The target is a predicted transcriptional regulator from Actinomycetes, and the sequence used may be just one domain of it. Its site is mostly helical, a hydrophobic surface bordered by charged side chains.

Target sequence: MTSTSVNQPADILNSSCPSRTVLRHLTDRWTPMIVTVLATGEQVRFKTLKEKVQGISPKVLTETLRSMQRDGLLRREVTASIPPRVDYQLTDLGMSIVEPLSTLRCWAETHVDEVIAHREAYDRGVN

Starting binder, a two-helix minibinder of 63 residues: SSNVSPEERREILLELMMALVGAIAQKLREPIKERGGLTDEEADKKIEEMKEDWEKAFRIMRN

Modelled complex:
């Protein structure tokens, strides 16, 4: 803090930290949906990604996947055939985005019935 | 009859997930602002757009 600069929060000063890479992609319009489709860790065809990520154009999907591949979040595998088969799969780094999402969902699933019960009790008491 | 419908339960689940996402997004606000060279107003807009994008992704997650 008292050194030469206060331009960056201390928690993100490590440029090799996965949080900086993850932060960049969490601000992208399409990356959250792409990660969700790939969250099983299985290989997924380009065509399947385009179908499941509704509203994305093939050009934007290609550009987004390339950006993610360049940052090490997924790998692209080409199988020689006619036409060539292209598959995508999250790397270990890409899967690191899934873990926080799974934690959020687990918390919500654990508490949703409690929230429902409280809402129902409140509604019965409000006349 | 006071039981919520399956659809209503899913919306409450989504609300809970988005409350946590909102808290996380606020912690990420300054890094996002600095990375993008944003004004405070632009950063706030970016955060809201980000939350909308995450919400769409959560809706396609297996419920």
């Amino acid at each position: 803090m008292t050194s030469t600069s206060v331009n960056q929060p201390a928690d993100i000063l490590n440029s090799s930290c996965p949080s900086r890479t993850v932060l960049r992609h969490l601000t992208d319009r399409w990356t959250p949906m792409i990660v969700t489709v790939l969250a099983t860790g299985e290989q997924v065809r380009f065509k399947t990604l385009k179908e499941k990520v509704q509203g994305i154009s093939p050009k934007v999907l290609t550009e987004t996947l390339r950006s993610m591949q360049r940052d090490g979040l997924l790998r692209r595998e080409v199988t020689a055939s006619i036409p060539p088969r292209v598959d995508y799969q999250l790397t270990d780094l890409g899967m690191s985005i899934v873990e926080p999402l799974s934690t959020l969902r687990c918390w919500a699933e654990t508490h949703v019935d409690e929230v429902i019960a409280h809402r129902e009790a409140y509604d019965r008491g409000v006349n | 009859s006071s039981n919520v419908s399956p659809e209503e339960r899913r919306e409450i689940l989504l609300e809970l997930m988005m409350a946590l996402v909102g808290a996380i997004a606020q912690k990420l606000r300054e890094p996002i602002k600095e990375r993008g060279g944003l004004t405070d107003e632009e950063a706030d807009k970016k955060i809201e757009e980000m939350k909308e994008d995450w919400e769409k992704a959560f809706r396609i997650m297996r419920n």

The binder's first helix runs along target Leu104, Trp107, Val112 and Ile116, and its far end reaches Leu23 and Thr27. The second helix covers target Leu26, Arg29, Pro32, Met33 and Leu101.

Every binding outcome here comes from a predicted interface, so structures and results alike are computed, not measured. Each mutant is built on and compared with the template, the best design so far, which changes only when a mutant outranks it.

## Mutant 1

Following isoleucine 32 to asparagine and phenylalanine 58 to tyrosine, the target is predicted to be bound worse than by the template. In the template, Ile32 rests on target Leu23 and Thr27, and Phe58 on target Leu101. The mutant cannot be placed reliably. Both substitutions add polarity at largely hydrophobic contacts, so either could be responsible.

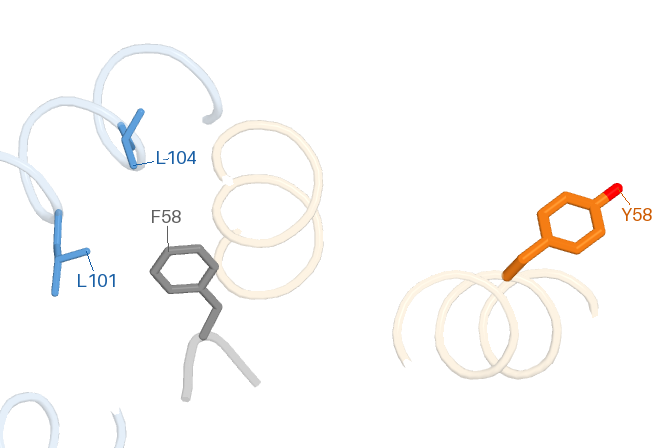
Phenylalanine 58 to tyrosine, overlaid on the template's pose near target Leu101 and Leu104, with the old side chain gray, the new one orange and target residues blue. These views use one predicted model apiece and draw its polar contacts as dashes; the description keeps to bonds found in a majority of the models.

## Mutant 2

The aspartate 53 to glutamine variant loses predicted affinity. Asp53, on the binder's second helix, lies against target Arg29, while the mutant has no dependable pose. A short acidic side chain may suit that arginine better than a longer, neutral one.

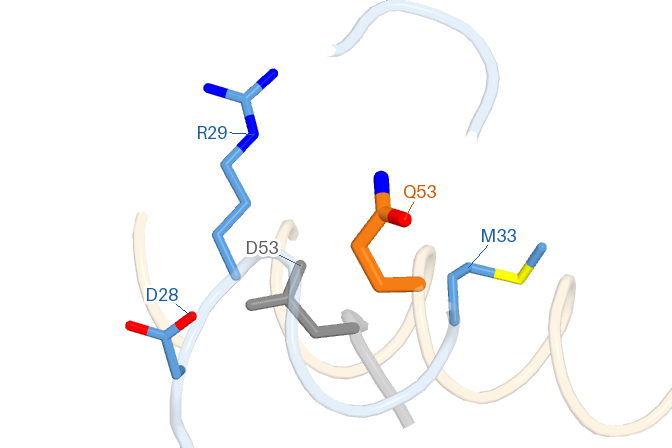
Aspartate 53 to glutamine, with target Asp28, Arg29 and Met33.

## Mutant 3

With leucine 20 to valine and arginine 35 to tyrosine, modelled affinity probably rises above the template's. Val20 keeps the leucine's contacts with target Leu104 and Trp107. Position 35, late in the first helix, shifts from target Arg24 to Arg20, and removing a positive charge beside these arginines plausibly eases repulsion. Binder Phe58 also reaches target Leu104, and binder Arg9 gains a salt bridge to Glu109. Both substitutions are carried forward.

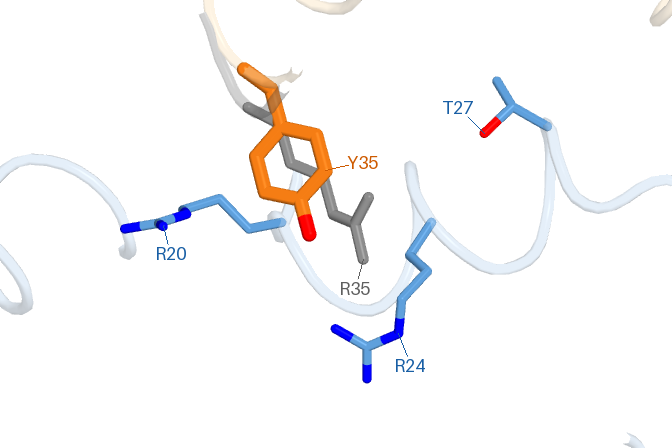
Arginine 35 to tyrosine, with target Arg20, Arg24 and Thr27.

## Mutant 4

Following aspartate 53 to glutamate and lysine 56 to tyrosine, binding is predicted to be far worse than the template's. Both original residues sit by target Arg29, and the mutant's placement is too uncertain to read contacts from. Glutamate shares the extra length of the earlier glutamine, hinting that position 53 needs a short side chain, although the bulky tyrosine could also be the cause.

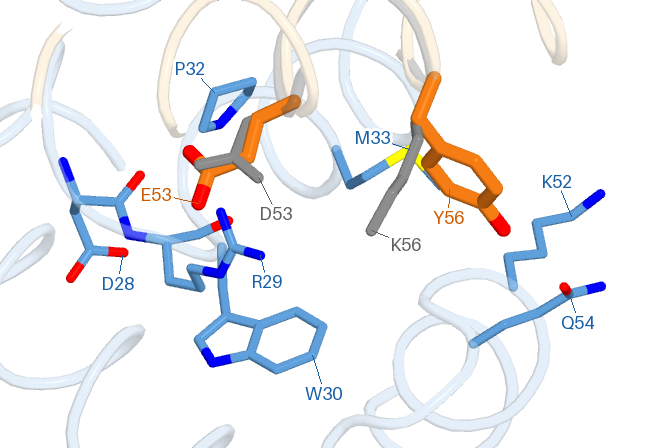
Aspartate 53 to glutamate and lysine 56 to tyrosine, overlaid on the template's pose near target Arg29, Trp30 and Met33.

## Mutant 5

The leucine 13 to isoleucine variant gains predicted affinity. On the first helix, Leu13 touches target Ala108, Glu109 and Val112, whereas Ile13 keeps only Glu109 and Val112. Binder Leu28 picks up target Leu23, and binder Arg9 loses its bridge to Glu109. The contacts do not explain the gain, though the differently branched side chain may seat the helix better. Ile13 joins the template.

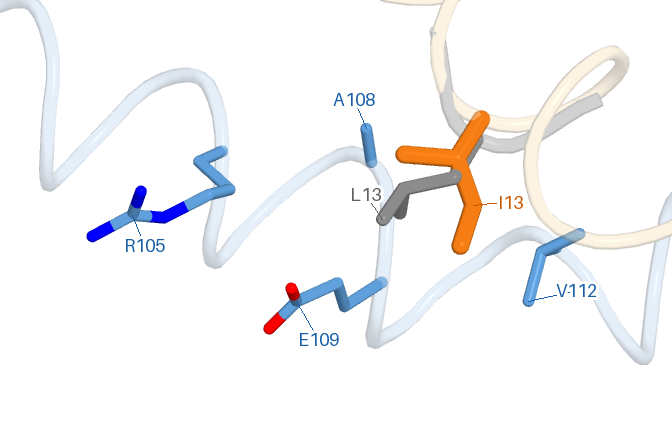
Leucine 13 to isoleucine, with target Ala108, Glu109 and Val112.

## Mutant 6

With glycine 36 to leucine and arginine 62 to leucine, computed affinity probably climbs above the template's. Gly36 has no lasting contact, while Leu36 reaches target Thr27. At the end of the second helix, position 62 trades a salt bridge with target Glu109 for packing against Arg105. Binder Lys46 also gains a hydrogen bond to the target's Thr27 backbone. Added nonpolar surface may help at either position, and both leucines are kept.

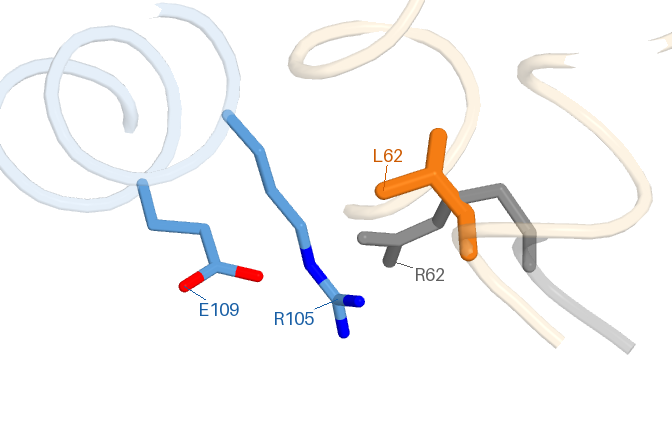
Arginine 62 to leucine, with target Arg105 and Glu109.

## Mutant 7

After methionine 17 to leucine and isoleucine 24 to tryptophan, the target is expected to be bound less well. Position 17 keeps target Leu104 but exchanges Arg105 for Ala108. Ile24 touches the target's own Leu13, and Trp24 adds the target's Ile12. Binder Phe58 loses target Leu104, suggesting that one or both new shapes disturb neighboring packing.

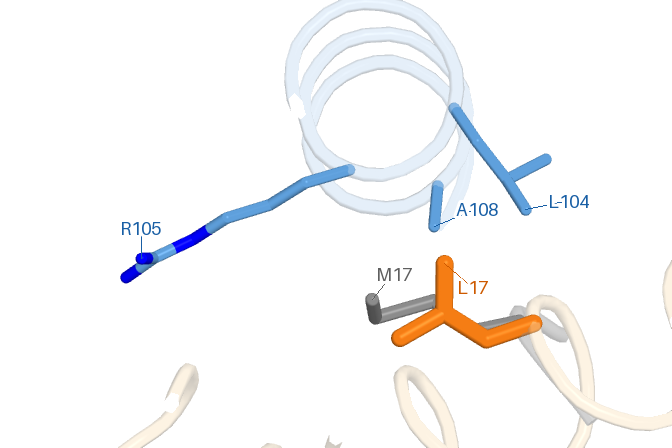
Methionine 17 to leucine, with target Leu104, Arg105 and Ala108.

## Mutant 8

The valine 20 to leucine variant loses modelled affinity. Either side chain sits against target Leu104 and Trp107, and binder Met50 even regains target Thr27, so the contacts offer no clear cause. This reversal isolates position 20 and suggests that the smaller valine fits better beside the target's tryptophan.

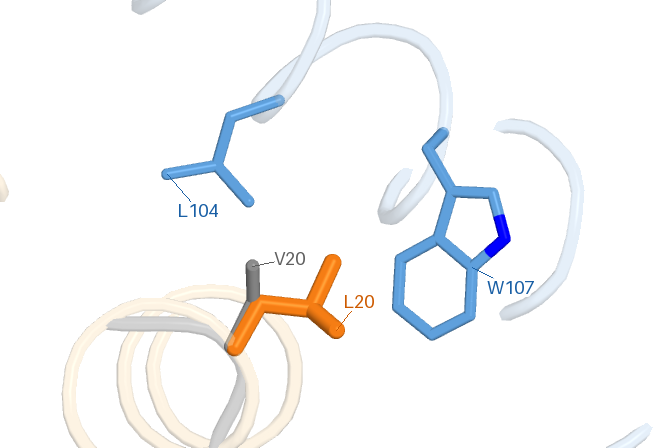
Valine 20 to leucine, with target Leu104 and Trp107.

## Mutant 9

With leucine 16 to valine and leucine 62 to glutamate, predicted affinity probably sinks below the template's. Val16 still meets target Trp107, Ala108 and Val115, and Glu62 turns packing against target Arg105 into a salt bridge. However, binder Val20 loses target Trp107 and binder Phe58 loses target Leu104. Looser hydrophobic packing may outweigh whatever the charge pair offers.

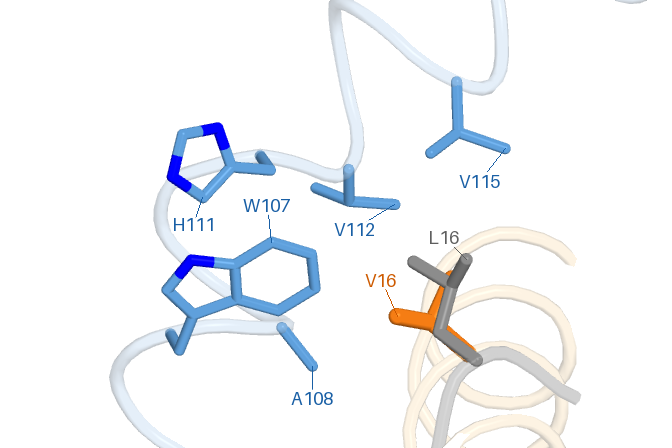
Leucine 16 to valine, with target Trp107, Ala108 and Val115.

## Mutant 10

Following lysine 56 to arginine and phenylalanine 58 to lysine, the target is predicted to be bound far worse. Arg56 adds contact with target Met33 but keeps a positive charge near Arg29. Lys58 gives up the ring's packing on target Leu101 and Leu104 and finds no stable partner. Uncovering those leucines is the likelier cause, though it is not isolated.

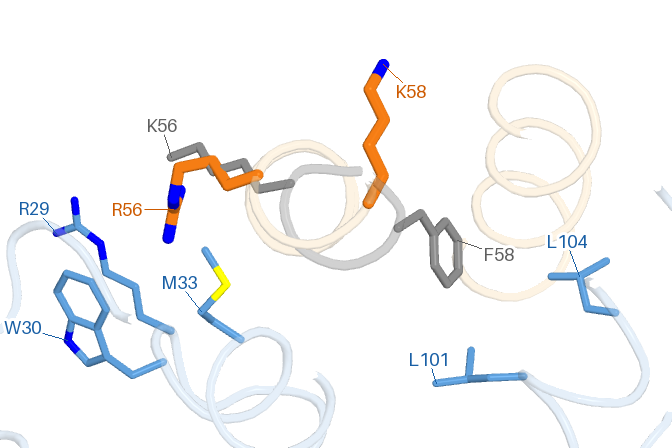
Lysine 56 to arginine and phenylalanine 58 to lysine, with target Arg29, Met33, Leu101 and Leu104.

## Mutant 11

The variant with leucine 16 to valine alone loses predicted affinity. Position 16 retains its partners, but binder Val20 again parts from target Trp107, and binder Phe58 from Leu104. This substitution is therefore enough to cause the contact losses of mutant 9 without Glu62. Leucine's shape seems to support the packing around it.

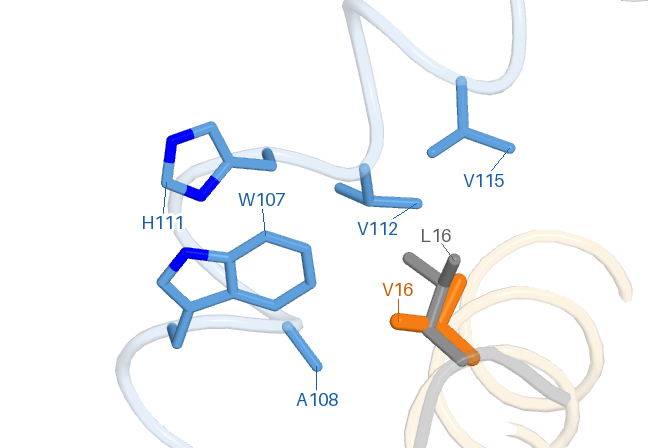
Leucine 16 to valine, with target Trp107, Ala108, His111, Val112 and Val115.

## Mutant 12

With valine 20 to leucine and lysine 46 to arginine, computed affinity probably falls below the template's. Leu20 keeps target Leu104 and Trp107. Arg46 stays against target Thr27 but lacks the lysine's hydrogen bond to its backbone. Since Leu20 is unfavorable alone, the arginine's own cost is uncertain.

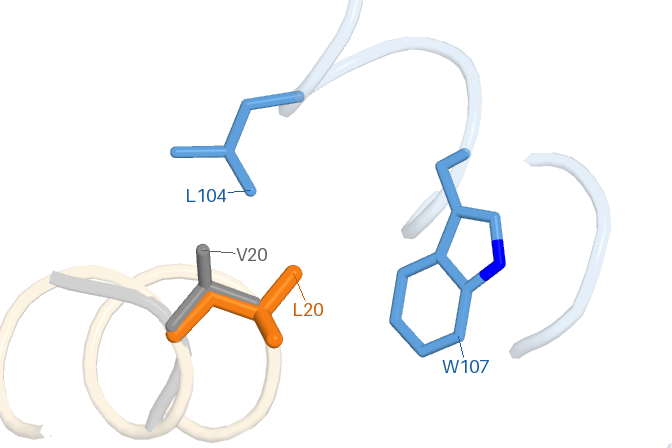
Valine 20 to leucine, beside target Leu104 and Trp107.

## Mutant 13

Following isoleucine 12 to threonine and leucine 16 to tryptophan, binding is expected to be far weaker than the template's. Binder Ile12 spans target Val112, Val115 and Ile116, while the smaller, polar threonine holds only Val112. Trp16 exchanges target Ala108 for His111, and binder Val20 and Phe58 lose the same contacts as with Val16. Position 16 may tolerate neither a smaller nor a much larger residue, though Thr12 could share the blame.

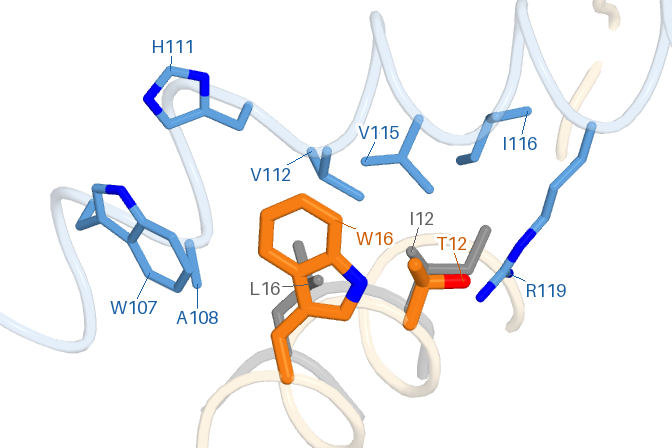
Leucine 16 to tryptophan and isoleucine 12 to threonine, with target Trp107, His111, Val112, Val115 and Ile116.

## Mutant 14

The variant with lysine 56 to glutamine and phenylalanine 58 to arginine loses modelled affinity. Gln56 removes the positive charge beside target Arg29 and touches Met33. Arg58 keeps target Leu101 and hydrogen bonds to Thr36, but leaves Leu104. These compensations may explain why the loss is smaller than in mutant 10, while apparently not replacing the nonpolar ring.

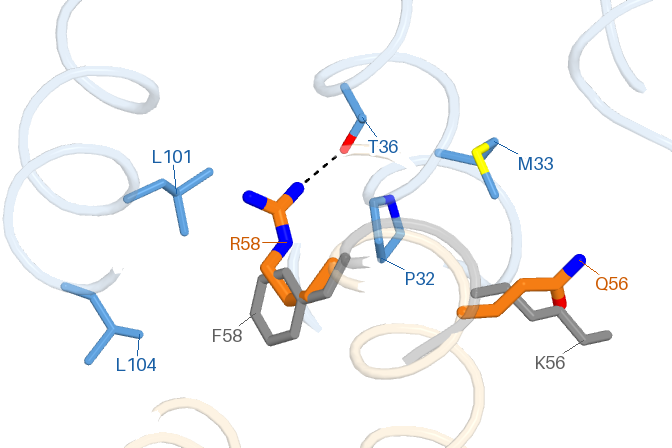
Phenylalanine 58 to arginine and lysine 56 to glutamine, with target Met33, Thr36, Leu101 and Leu104.

## Mutant 15

With arginine 9 to proline and isoleucine 60 to leucine, predicted affinity probably stays level with the template's. Arg9 lies on target Val112 and forms a salt bridge with Asp113, whereas Pro9 only grazes Val112 and Ile116. Leu60 covers target Met33 and Thr36 as isoleucine does. The bridge appears dispensable, unless Leu60 offsets its loss. Neither substitution is kept.

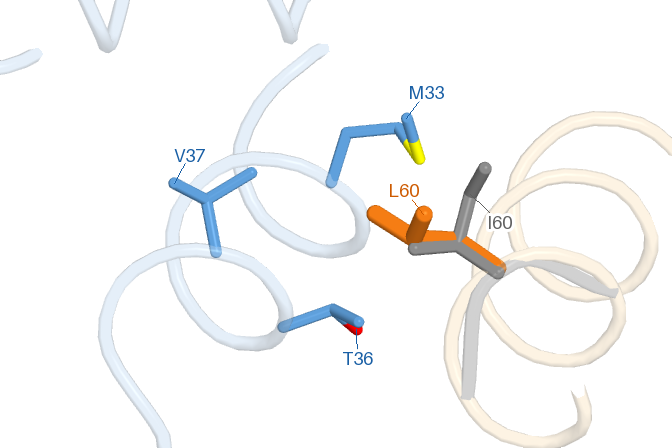
Isoleucine 60 to leucine, with target Met33, Thr36 and Val37.

## Mutant 16

Following glutamate 15 to methionine and alanine 25 to leucine, the target is predicted to be bound better than by the template. Glu15 forms a salt bridge with target Arg119, while Met15 merely brushes Val115 and Arg119. Position 25 makes no persistent target contact in either form, and elsewhere binder Ile32 gains target Leu26. The direct contacts do not explain the result, which may reflect how the first helix settles. Both substitutions enter the template.

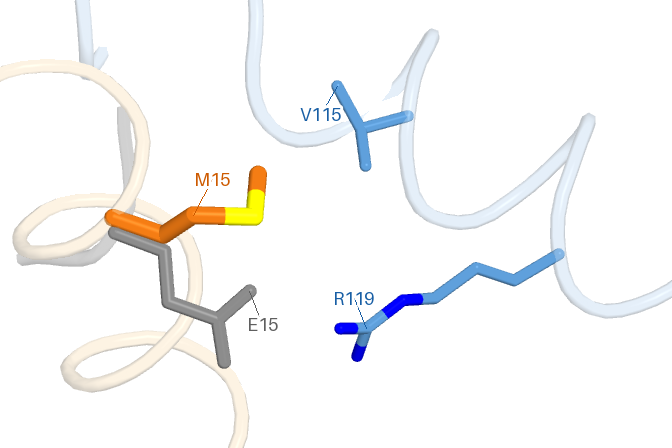
Glutamate 15 to methionine, with target Val115 and Arg119.

## Mutant 17

The isoleucine 12 to valine variant roughly keeps its predicted affinity. Val12 holds target Val112 and Val115 but no longer reaches Ile116 or Arg119, while binder Glu49 gains a salt bridge with target Arg29. A smaller side chain seems tolerable here if it stays nonpolar. The template retains Ile12.

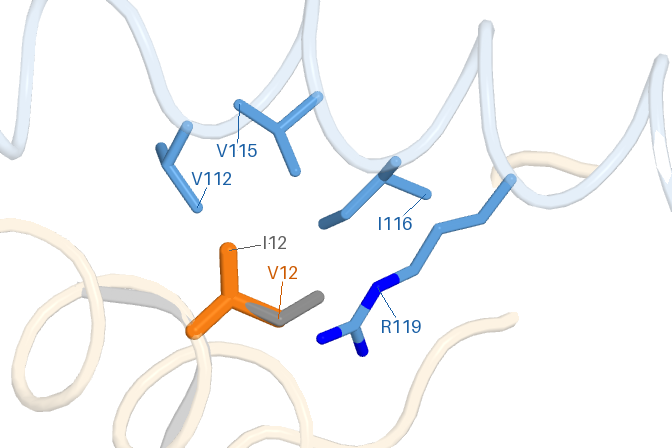
Isoleucine 12 to valine, with target Val112, Val115, Ile116 and Arg119.

## What the predictions favor

The best design is mutant 16: SSNVSPEERREIILMLMMAVVGAILQKLREPIKEYLGLTDEEADKKIEEMKEDWEKAFRIMLN

It carries Ile13, Met15, Val20, Leu25, Tyr35, Leu36 and Leu62. Its predicted binding is far better than the starting design's, and its interface is modelled with confidence.

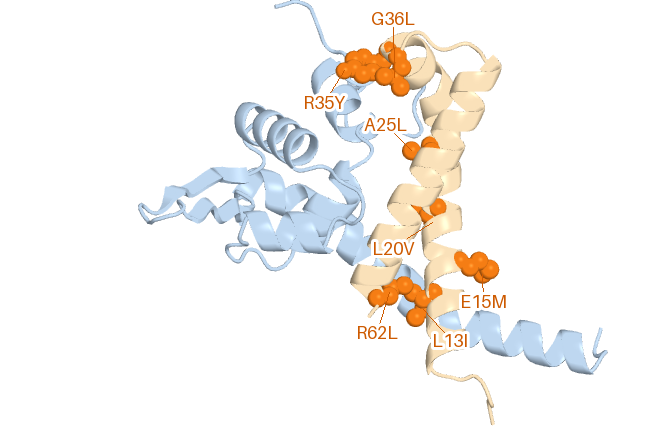
The whole final complex, with the target pale blue, the binder pale orange and side chains that differ from the start as orange spheres.

The predictions favor closely fitted nonpolar side chains along the target helix from Leu101 to Ile116. On the binder, single substitutions support isoleucine at 13, leucine at 16, valine at 20 and either isoleucine or valine at 12. Paired substitutions suggest keeping Met17 and Phe58.

Across the rest of the site, they favor a short acidic residue at binder position 53, beside target Arg29. Binder Tyr35 near the target's arginines, Leu36 on target Thr27 and Leu62 on target Arg105 also belong to favored designs, as do Met15 and Leu25, though none is tested alone.

The changes to avoid appear to be polar or charged residues at binder position 58, longer ones at 53, leucine at 20 and a change of size at 16. Salt bridges at the rim are repeatedly given up without a net predicted penalty, so preserving the hydrophobic fit around target Leu104 and Trp107 comes first.